# Reading substitutions in a minibinder against a thioredoxin-like protein

The target is a thioredoxin-like fold domain-containing protein from Bacteroidota.

Target sequence: MRKLLIPLVLFASLTLSAQKGKIFPEIKGITLENKPLNLPIRNGKQTVVAIAYHRGAEDELKKWLNPLYYTFIKKEKGSGNFDVSEIYDVNFVFVPMISGFKKIANDFKAGTQKEFWPYIMDTEKSDIKATQEQLGAKDNKIPYFYVLDKDGKVLEVVTGNYSEEKMDKLEDAVE

Starting minibinder: MTLKELIEKLGTKSPDAEDVALRKAAYRGVPLSKEISEEDAKKLLAIRDRIVEAKKAGNEEKYYKARAAFMFVLKKAIK

Modelled complex:
Amino acid sequence: MRKLLIPLVLFASLTLSAQKGKIFPEIKGITLENKPLNLPIRNGKQTVVAIAYHRGAEDELKKWLNPLYYTFIKKEKGSGNFDVSEIYDVNFVFVPMISGFKKIANDFKAGTQKEFWPYIMDTEKSDIKATQEQLGAKDNKIPYFYVLDKDGKVLEVVTGNYSEEKMDKLEDAVE
Amino acid sequence: MTLKELIEKLGTKSPDAEDVALRKAAYRGVPLSKEISEEDAKKLLAIRDRIVEAKKAGNEEKYYKARAAFMFVLKKAIK
Repeated sequence: MRKLLIPLVLFASLTLSAQKGKIFPEIKGITLENKPLNLPIRNGKQTVVAIAYHRGAEDELKKWLNPLYYTFIKKEKGSGNFDVSEIYDVNFVFVPMISGFKKIANDFKAGTQKEFWPYIMDTEKSDIKATQEQLGAKDNKIPYFYVLDKDGKVLEVVTGNYSEEKMDKLEDAVE
Repeated sequence: MTLKELIEKLGTKSPDAEDVALRKAAYRGVPLSKEISEEDAKKLLAIRDRIVEAKKAGNEEKYYKARAAFMFVLKKAIK
């Protein structure tokens, strides 16, 4: 009577607390332009969240800024024979680890272009830490990237140092 | 043309575009015999040329925008 062993093993695999399928935790914040911004965004569009859970991940998050900005945020029309202005219609939020340190937030602003500021969220460190714990993001040295559906459900997670292969994976999860 | 033929044409000027298309096909489980419309193939080859031009010019903005357009069109073309 060995029929039950296989189902138990398979069902135990289904209890993985993978980040995919979870609702992204609620975070209240402000942009670097001092406008309210809360996650998850529920405005009928998917959201891409790029987050550094610790200062140790911030330098690598900065390397992703231009690729992400030109891929998902900056719209342009008519520069060639192809209109790319509407290829991704998503919300985008950068969450660097700048909370609780006004000097660090000012240094981050000085190191980024003003065009990025509407998309950069400043929030409480406790909220970032709680989010990290709820999602199970265990590496403080790397950034994390999430694609959320319109309801805030995590569809995809990409992590680590920038590479075009990782950008491709992130883009693949966006409709 | 077939996806295989398109990938080979992409590679004549851009090994990077060839690799991107191969990687996407593998990730999506799409056979290389998949037929790609002439319209989509022309778009992808034209965008590949934009990627090459932007990389040569060192124009990061044009590079990533062209790359995003390539991925968007490729994604639809292999569905």

Every structure and outcome here is a computed prediction, with nothing measured in a laboratory.

## Candidate 1: A68M

What happens when the binder's small Ala68, in helix 4, becomes methionine?

Prediction: A68M is predicted to leave binding about the same. Alanine rests against the target's Thr71 and Tyr88, while methionine keeps only Tyr88. Neighboring contacts shift, with the binder's Lys65 and Ala66 now reaching the target's Phe82, so gains and losses may cancel. The starting design remains the running best.

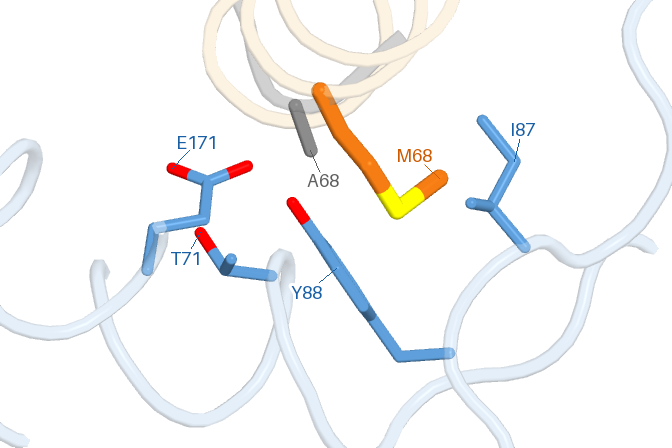
A68M, with the old side chain in gray, the new one in orange, and target residues Thr71, Ile87, Tyr88 and Glu171 in blue. Here and below, any dashes link polar atoms that lie close in one sampled model; the text follows the consensus of the predictions, so the two can differ.

## Candidate 2: Y63R and K75H

How does helix 4 fare with arginine replacing Tyr63 and histidine replacing Lys75?

Prediction: Little change in binding is expected, and neither substitution is kept. Tyr63 hydrogen-bonds to the target's Glu164, and arginine offers a salt bridge instead. Lys75 hydrogen-bonds to the target backbone at Glu171, Asp172 and Val174; histidine keeps the Val174 bond and leans on the target's Tyr88. Each replacement seems to preserve part of the original role.

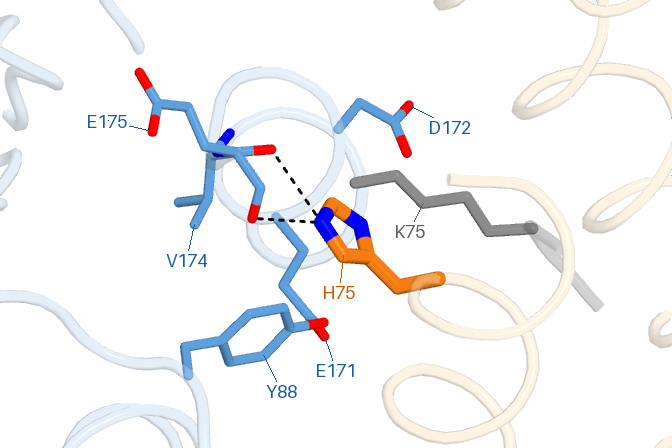
K75H beside the target's Tyr88, Glu171, Asp172 and Val174.

## Candidate 3: K75L

What if the binder's Lys75 alone changes, this time to leucine?

Prediction: This is predicted to weaken binding greatly, so lysine stays. Leucine only grazes the target's Glu171 and Asp172, and its hydrocarbon side chain cannot make lysine's hydrogen bonds to the backbone. Together with the histidine result, this suggests that the site favors a hydrogen-bond donor.

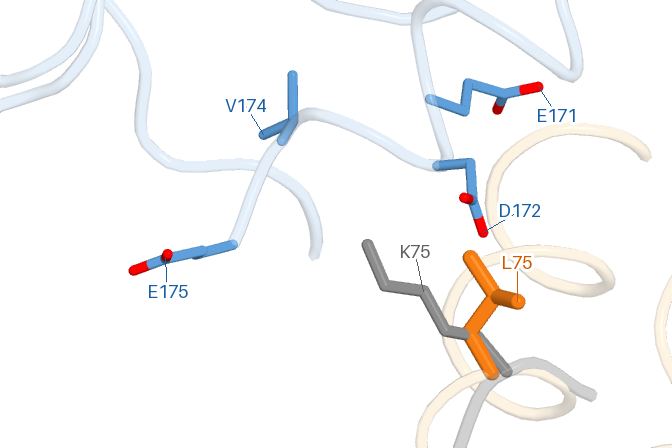
K75L near the target's Glu171, Asp172, Val174 and Glu175.

## Candidate 4: E60R

What follows from reversing the charge of Glu60, in the binder's helix 4?

Prediction: E60R is predicted to weaken binding and is dropped. Glutamate lies against the target's Asn66 and hydrogen-bonds to it, whereas arginine hardly meets the target's Asn66 or Tyr70. A carboxylate can accept a hydrogen bond from asparagine's amide, and losing that pairing is a plausible cause.

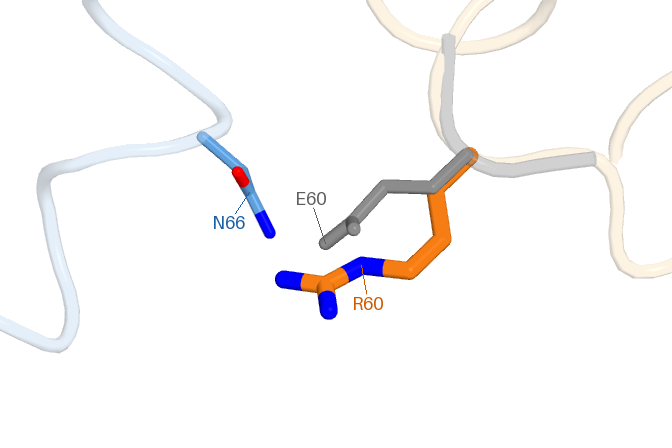
E60R next to the target's Asn66.

## Candidate 5: Y64E and K75F

Suppose helix 4 takes glutamate at Tyr64 and phenylalanine at Lys75: which way does binding move?

Prediction: The pair is predicted to weaken binding severely and is discarded. Tyr64 normally covers the target's Pro67 and Tyr70, while Lys75 bonds to the target backbone. This candidate cannot be placed reliably, so its new contacts are unknown. Losing either the ring at 64 or the donor at 75 could be responsible.

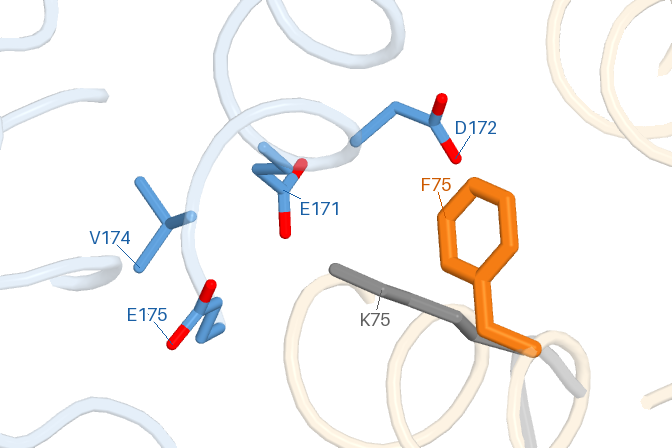
K75F, laid onto the earlier design's pose, with the target's Glu171, Asp172, Val174 and Glu175.

## Candidate 6: E61L and Y63E

What about changing Glu61 to leucine and Tyr63 to glutamate, both in helix 4?

Prediction: Much weaker binding is predicted, and the running best stands. Originally, Glu61 forms a salt bridge with the target's Lys74, and Tyr63 bonds to the target's Glu164. The new complex is too uncertain to read. Chemically, leucine cannot keep the bridge and Glu63 might face a like charge, but neither effect is isolated.

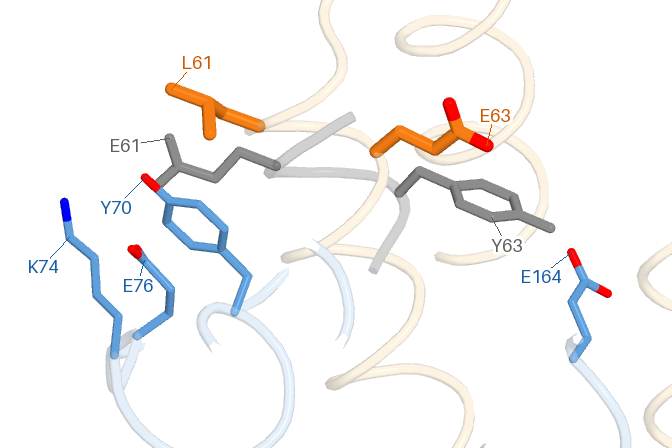
E61L and Y63E with the target's Tyr70, Lys74, Glu76 and Glu164.

## Candidate 7: R23H and R67N

How does the binder respond when Arg23 in helix 2 becomes histidine and Arg67 in helix 4 becomes asparagine?

Prediction: These substitutions are predicted to weaken binding sharply, so both arginines stay. Arg23 makes a salt bridge to the target's Asp168, and Arg67 bridges to its Glu164 and Asp168. His23 has no lasting contact, and Asn67 merely brushes Glu164. Although the binder's Lys24 picks up Asp168, this acidic patch appears to need more long, positive side chains than remain.

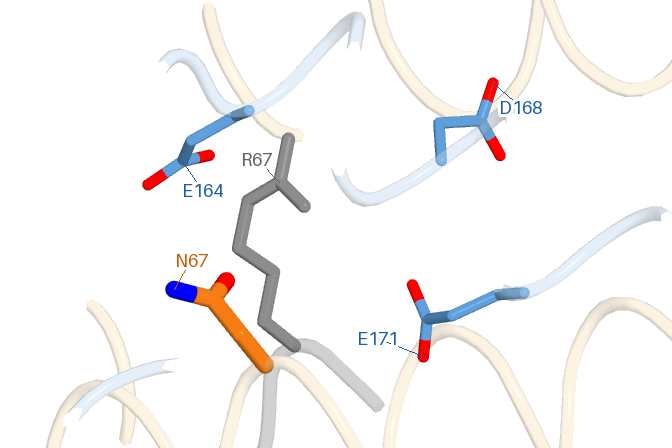
R67N with the target's Glu164, Asp168 and Glu171.

## Candidate 8: Y27I

What does isoleucine do in place of Tyr27, in the binder's helix 2?

Prediction: Predicted binding is essentially unchanged, and Y27I is not adopted. Tyrosine sits against the target's Asp172, which isoleucine scarcely reaches. That particular contact apparently contributes little.

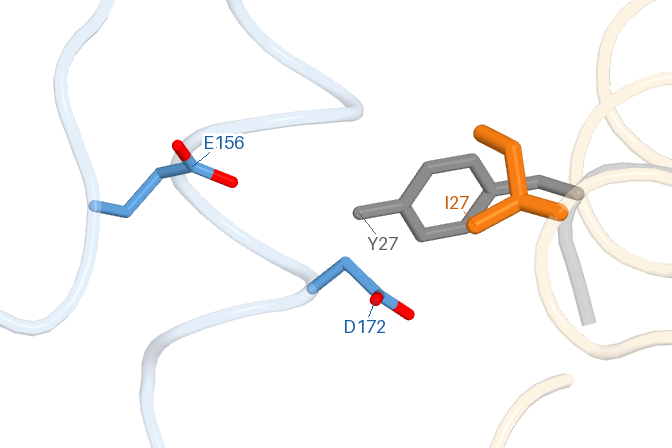
Y27I beside the target's Glu156 and Asp172.

## Candidate 9: K65Q

What comes of turning Lys65, in helix 4, into neutral glutamine?

Prediction: K65Q is predicted to strengthen binding, and this candidate becomes the running best. Lysine lies along the target's Tyr70, Lys74 and Glu76. Glutamine keeps Tyr70 and Glu76 and hydrogen-bonds to the backbone of Lys74. Elsewhere, the binder's Arg50 gains a salt bridge to Glu76, while its Tyr27 loosens from the target's Asp172. The new polar links, and less positive charge beside Lys74, may explain the gain.

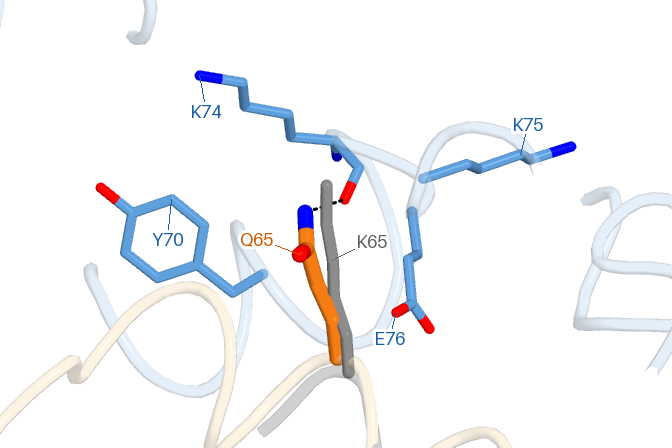
K65Q among the target's Tyr70, Lys74, Lys75 and Glu76.

## Candidate 10: E61P and M71I

With Gln65 in place, what if helix 4 takes proline at Glu61 and isoleucine at Met71?

Prediction: A large loss of binding is predicted, and the pair is set aside. Pro61 still touches the target's Tyr70 but lacks the bridge to its Lys74. Met71 spans the target's Asp168 and Glu171, whereas isoleucine reaches only Glu171. The binder's Gln65 also loses its backbone hydrogen bond. Proline may distort the helix, though either substitution could contribute.

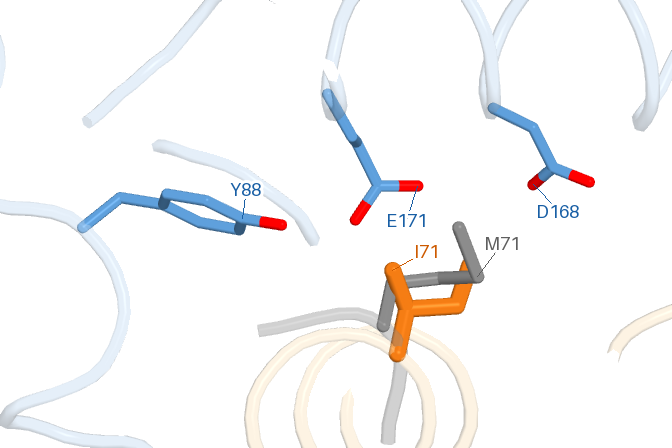
M71I near the target's Tyr88, Asp168 and Glu171.

## Candidate 11: A46S and Q65L

Where do serine for Ala46, in helix 3, and leucine for Gln65 take the design?

Prediction: Together they are predicted to weaken binding, so neither is retained. Binder position 46 has no stable target contact before or after. Leu65 touches the target's Lys74 but gives up the bond to its backbone, along with contact with the target's Tyr70 and Glu76. Losing the amide is the likelier cause, although an indirect effect of serine remains possible.

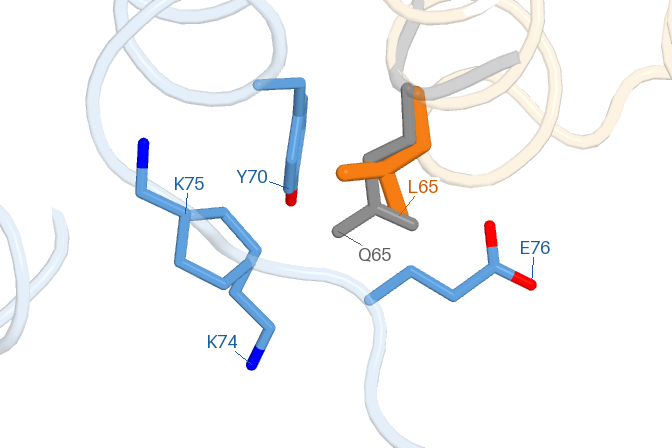
Q65L among the target's Tyr70, Lys74, Lys75 and Glu76.

## Candidate 12: R28K and R50H

What happens if Arg28 in helix 2 becomes lysine and Arg50 in helix 3 becomes histidine?

Prediction: Binding is expected to hold roughly steady, and the running best is unchanged. Lys28 preserves arginine's salt bridge with the target's Asp172. His50 trades the bridge to the target's Glu76 for contact with its Asn81 and Phe82, perhaps an even exchange.

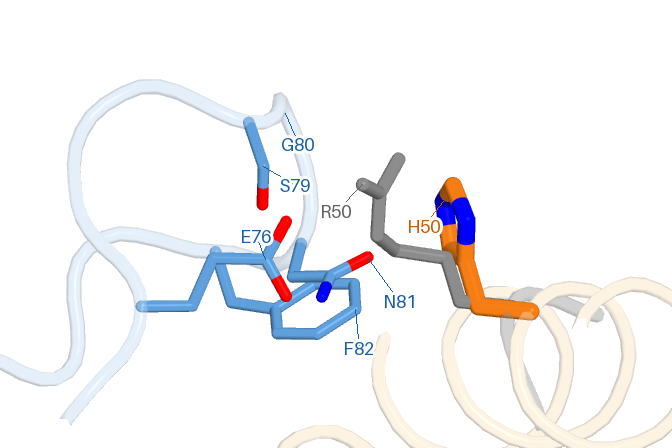
R50H with the target's Glu76, Ser79, Asn81 and Phe82.

## Candidate 13: R28K and E61I

And if R28K is paired instead with isoleucine at the binder's Glu61?

Prediction: This combination is predicted to weaken binding and is not carried forward. Lys28 again bridges to the target's Asp172. Ile61 keeps the target's Tyr70 but loses its Lys74, and the binder's Glu60 sits less closely against the target's Asn66. Since R28K is tolerated in the previous pairing, suspicion falls on the missing salt bridge at 61.

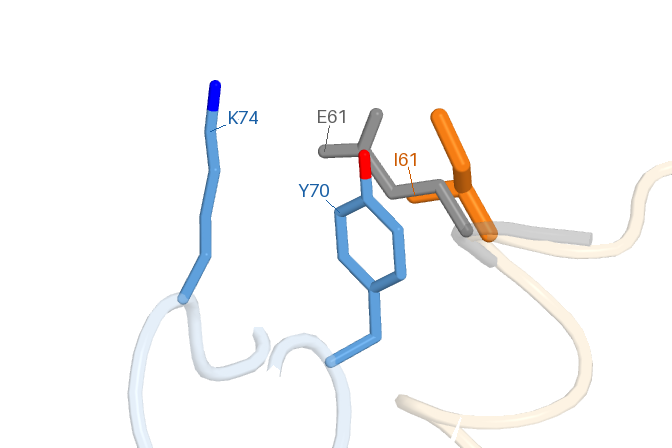
E61I beside the target's Tyr70 and Lys74.

## Candidate 14: A68I and F72Q

How do isoleucine at Ala68 and glutamine at Phe72, a turn apart in helix 4, affect binding?

Prediction: They are predicted to weaken it substantially, and both are dropped. Ile68 retains alanine's contacts with the target's Thr71 and Tyr88. Phe72 rests on the target's Ile87, which glutamine only skims, and the binder's Arg50, Glu61 and Gln65 also lose contacts. Removing a hydrophobic ring may be costly, but branched isoleucine could also shift the helix.

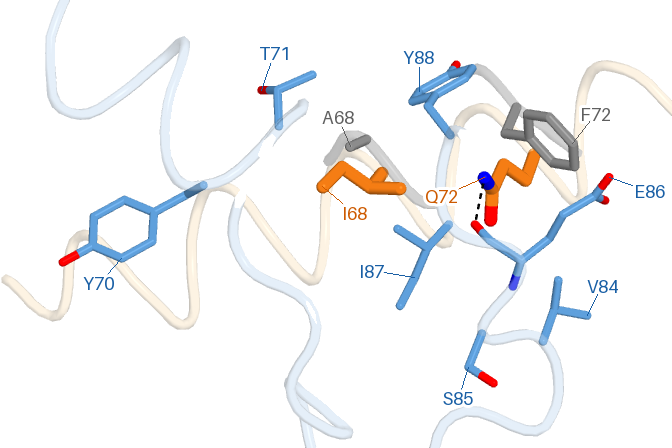
A68I and F72Q with target residues including Thr71, Val84, Ile87 and Tyr88.

## Candidate 15: Y27F and L45F

What results from putting phenylalanine at both Tyr27, in helix 2, and Leu45, in helix 3?

Prediction: The pair is predicted to strengthen binding, and both join the running best. Tyr27 by now only grazes the target's Asp172, while Phe27 settles against its Asp168, Lys169 and Asp172. The binder's Arg28 adds a hydrogen bond to the Asp172 backbone, and its Tyr64 bonds to the target's Tyr162. The ring may fit better without its hydroxyl. Position 45 makes no consistent target contact either way, yet could help indirectly.

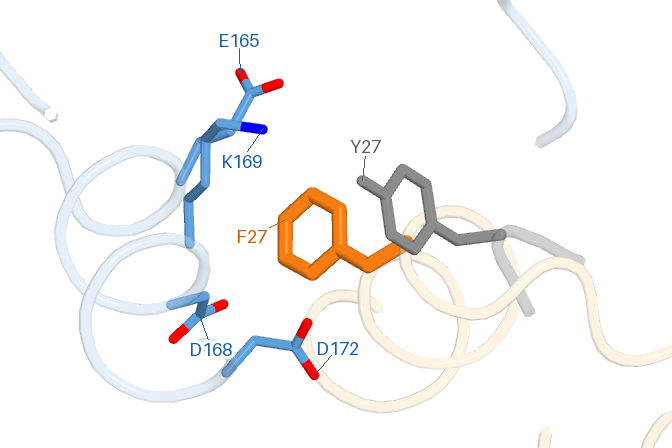
Y27F near the target's Glu165, Asp168, Lys169 and Asp172.

## Candidate 16: F27R and Q65R

What if the binder's Phe27 and Gln65 both become arginine?

Prediction: Weaker binding is predicted, so Phe27 and Gln65 remain. Arg27 touches the same residues as phenylalanine. Arg65 keeps the bond to the target backbone at Lys74 and adds another at Glu76. These local contacts do not explain the decline, though elsewhere the binder's Tyr64 loses the target's Tyr162, and its Ala68 loses the target's Tyr88.

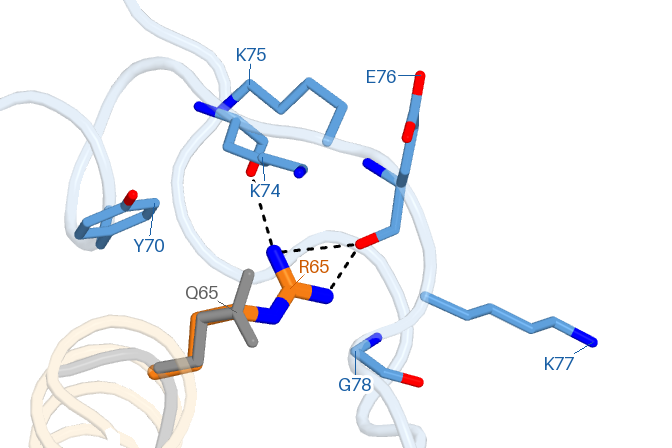
Q65R among target residues including Tyr70, Lys74, Lys75 and Glu76.

## Candidate 17: K24M and L32E

How does the binder fare with methionine for Lys24, in helix 2, and glutamate for Leu32, in a loop?

Prediction: These substitutions are predicted to strengthen binding, and both are kept. Met24 stays against the target's Asp172 without lysine's salt bridge, and position 32 has no persistent target contact in either form. The binder's Val20 now meets the target's Asp168, but the hydrogen bonds recently gained by its Arg28 and Tyr64 disappear. The contacts give no clear explanation, and neither substitution can be credited alone.

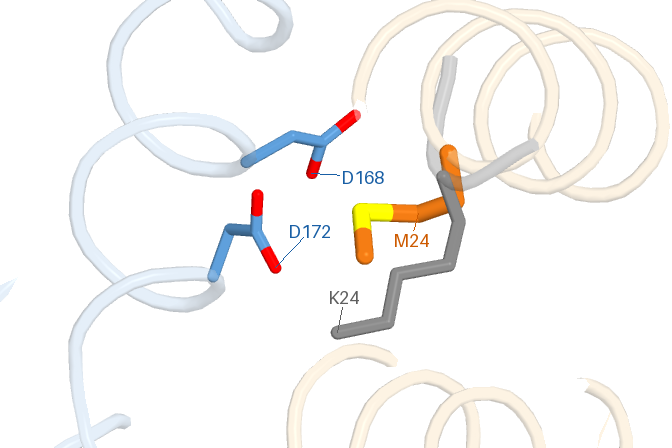
K24M beside the target's Asp168 and Asp172.

## The final design: K24M, Y27F, L32E, L45F and K65Q

Candidate 17 is the overall best, predicted to bind far more strongly than the starting design.

Final sequence: MTLKELIEKLGTKSPDAEDVALRMAAFRGVPESKEISEEDAKKLFAIRDRIVEAKKAGNEEKYYQARAAFMFVLKKAIK

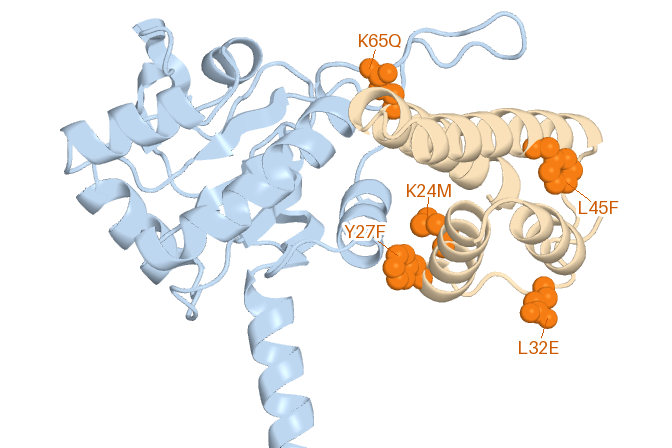
The whole final complex, with the target in pale blue, the binder in pale orange and side chains that differ from the start as orange spheres.

## What does this target want from a binder?

Along the target's acidic helix, from Glu164 to Asp172, the predictions favor long, positive side chains: the binder's Arg23 and Arg67, with arginine or lysine at 28. Nonpolar Met24, Phe27 and Met71 lie alongside them in the best design, so not every neighbor of an acid needs a charge. Positions 63 and 75 appear to suit hydrogen-bond donors, facing the target's Glu164 and its backbone near Val174, respectively.

Across the target's Asn66 to Glu76, the favored binder residues are an acceptor at 60, an acid at 61 and neutral glutamine at 65. The binder's aromatic Tyr64 and Phe72 cover the target's Pro67, Tyr70 and Ile87, though the evidence for these rings, as for many positions, comes from paired substitutions.

The predictions argue against nonpolar side chains at binder positions 61, 65 and 75, arginine at 60, and removing Arg23 and Arg67 together. More tentatively, they disfavor acids at 63 or 64, a polar replacement for Phe72, and proline within helix 4.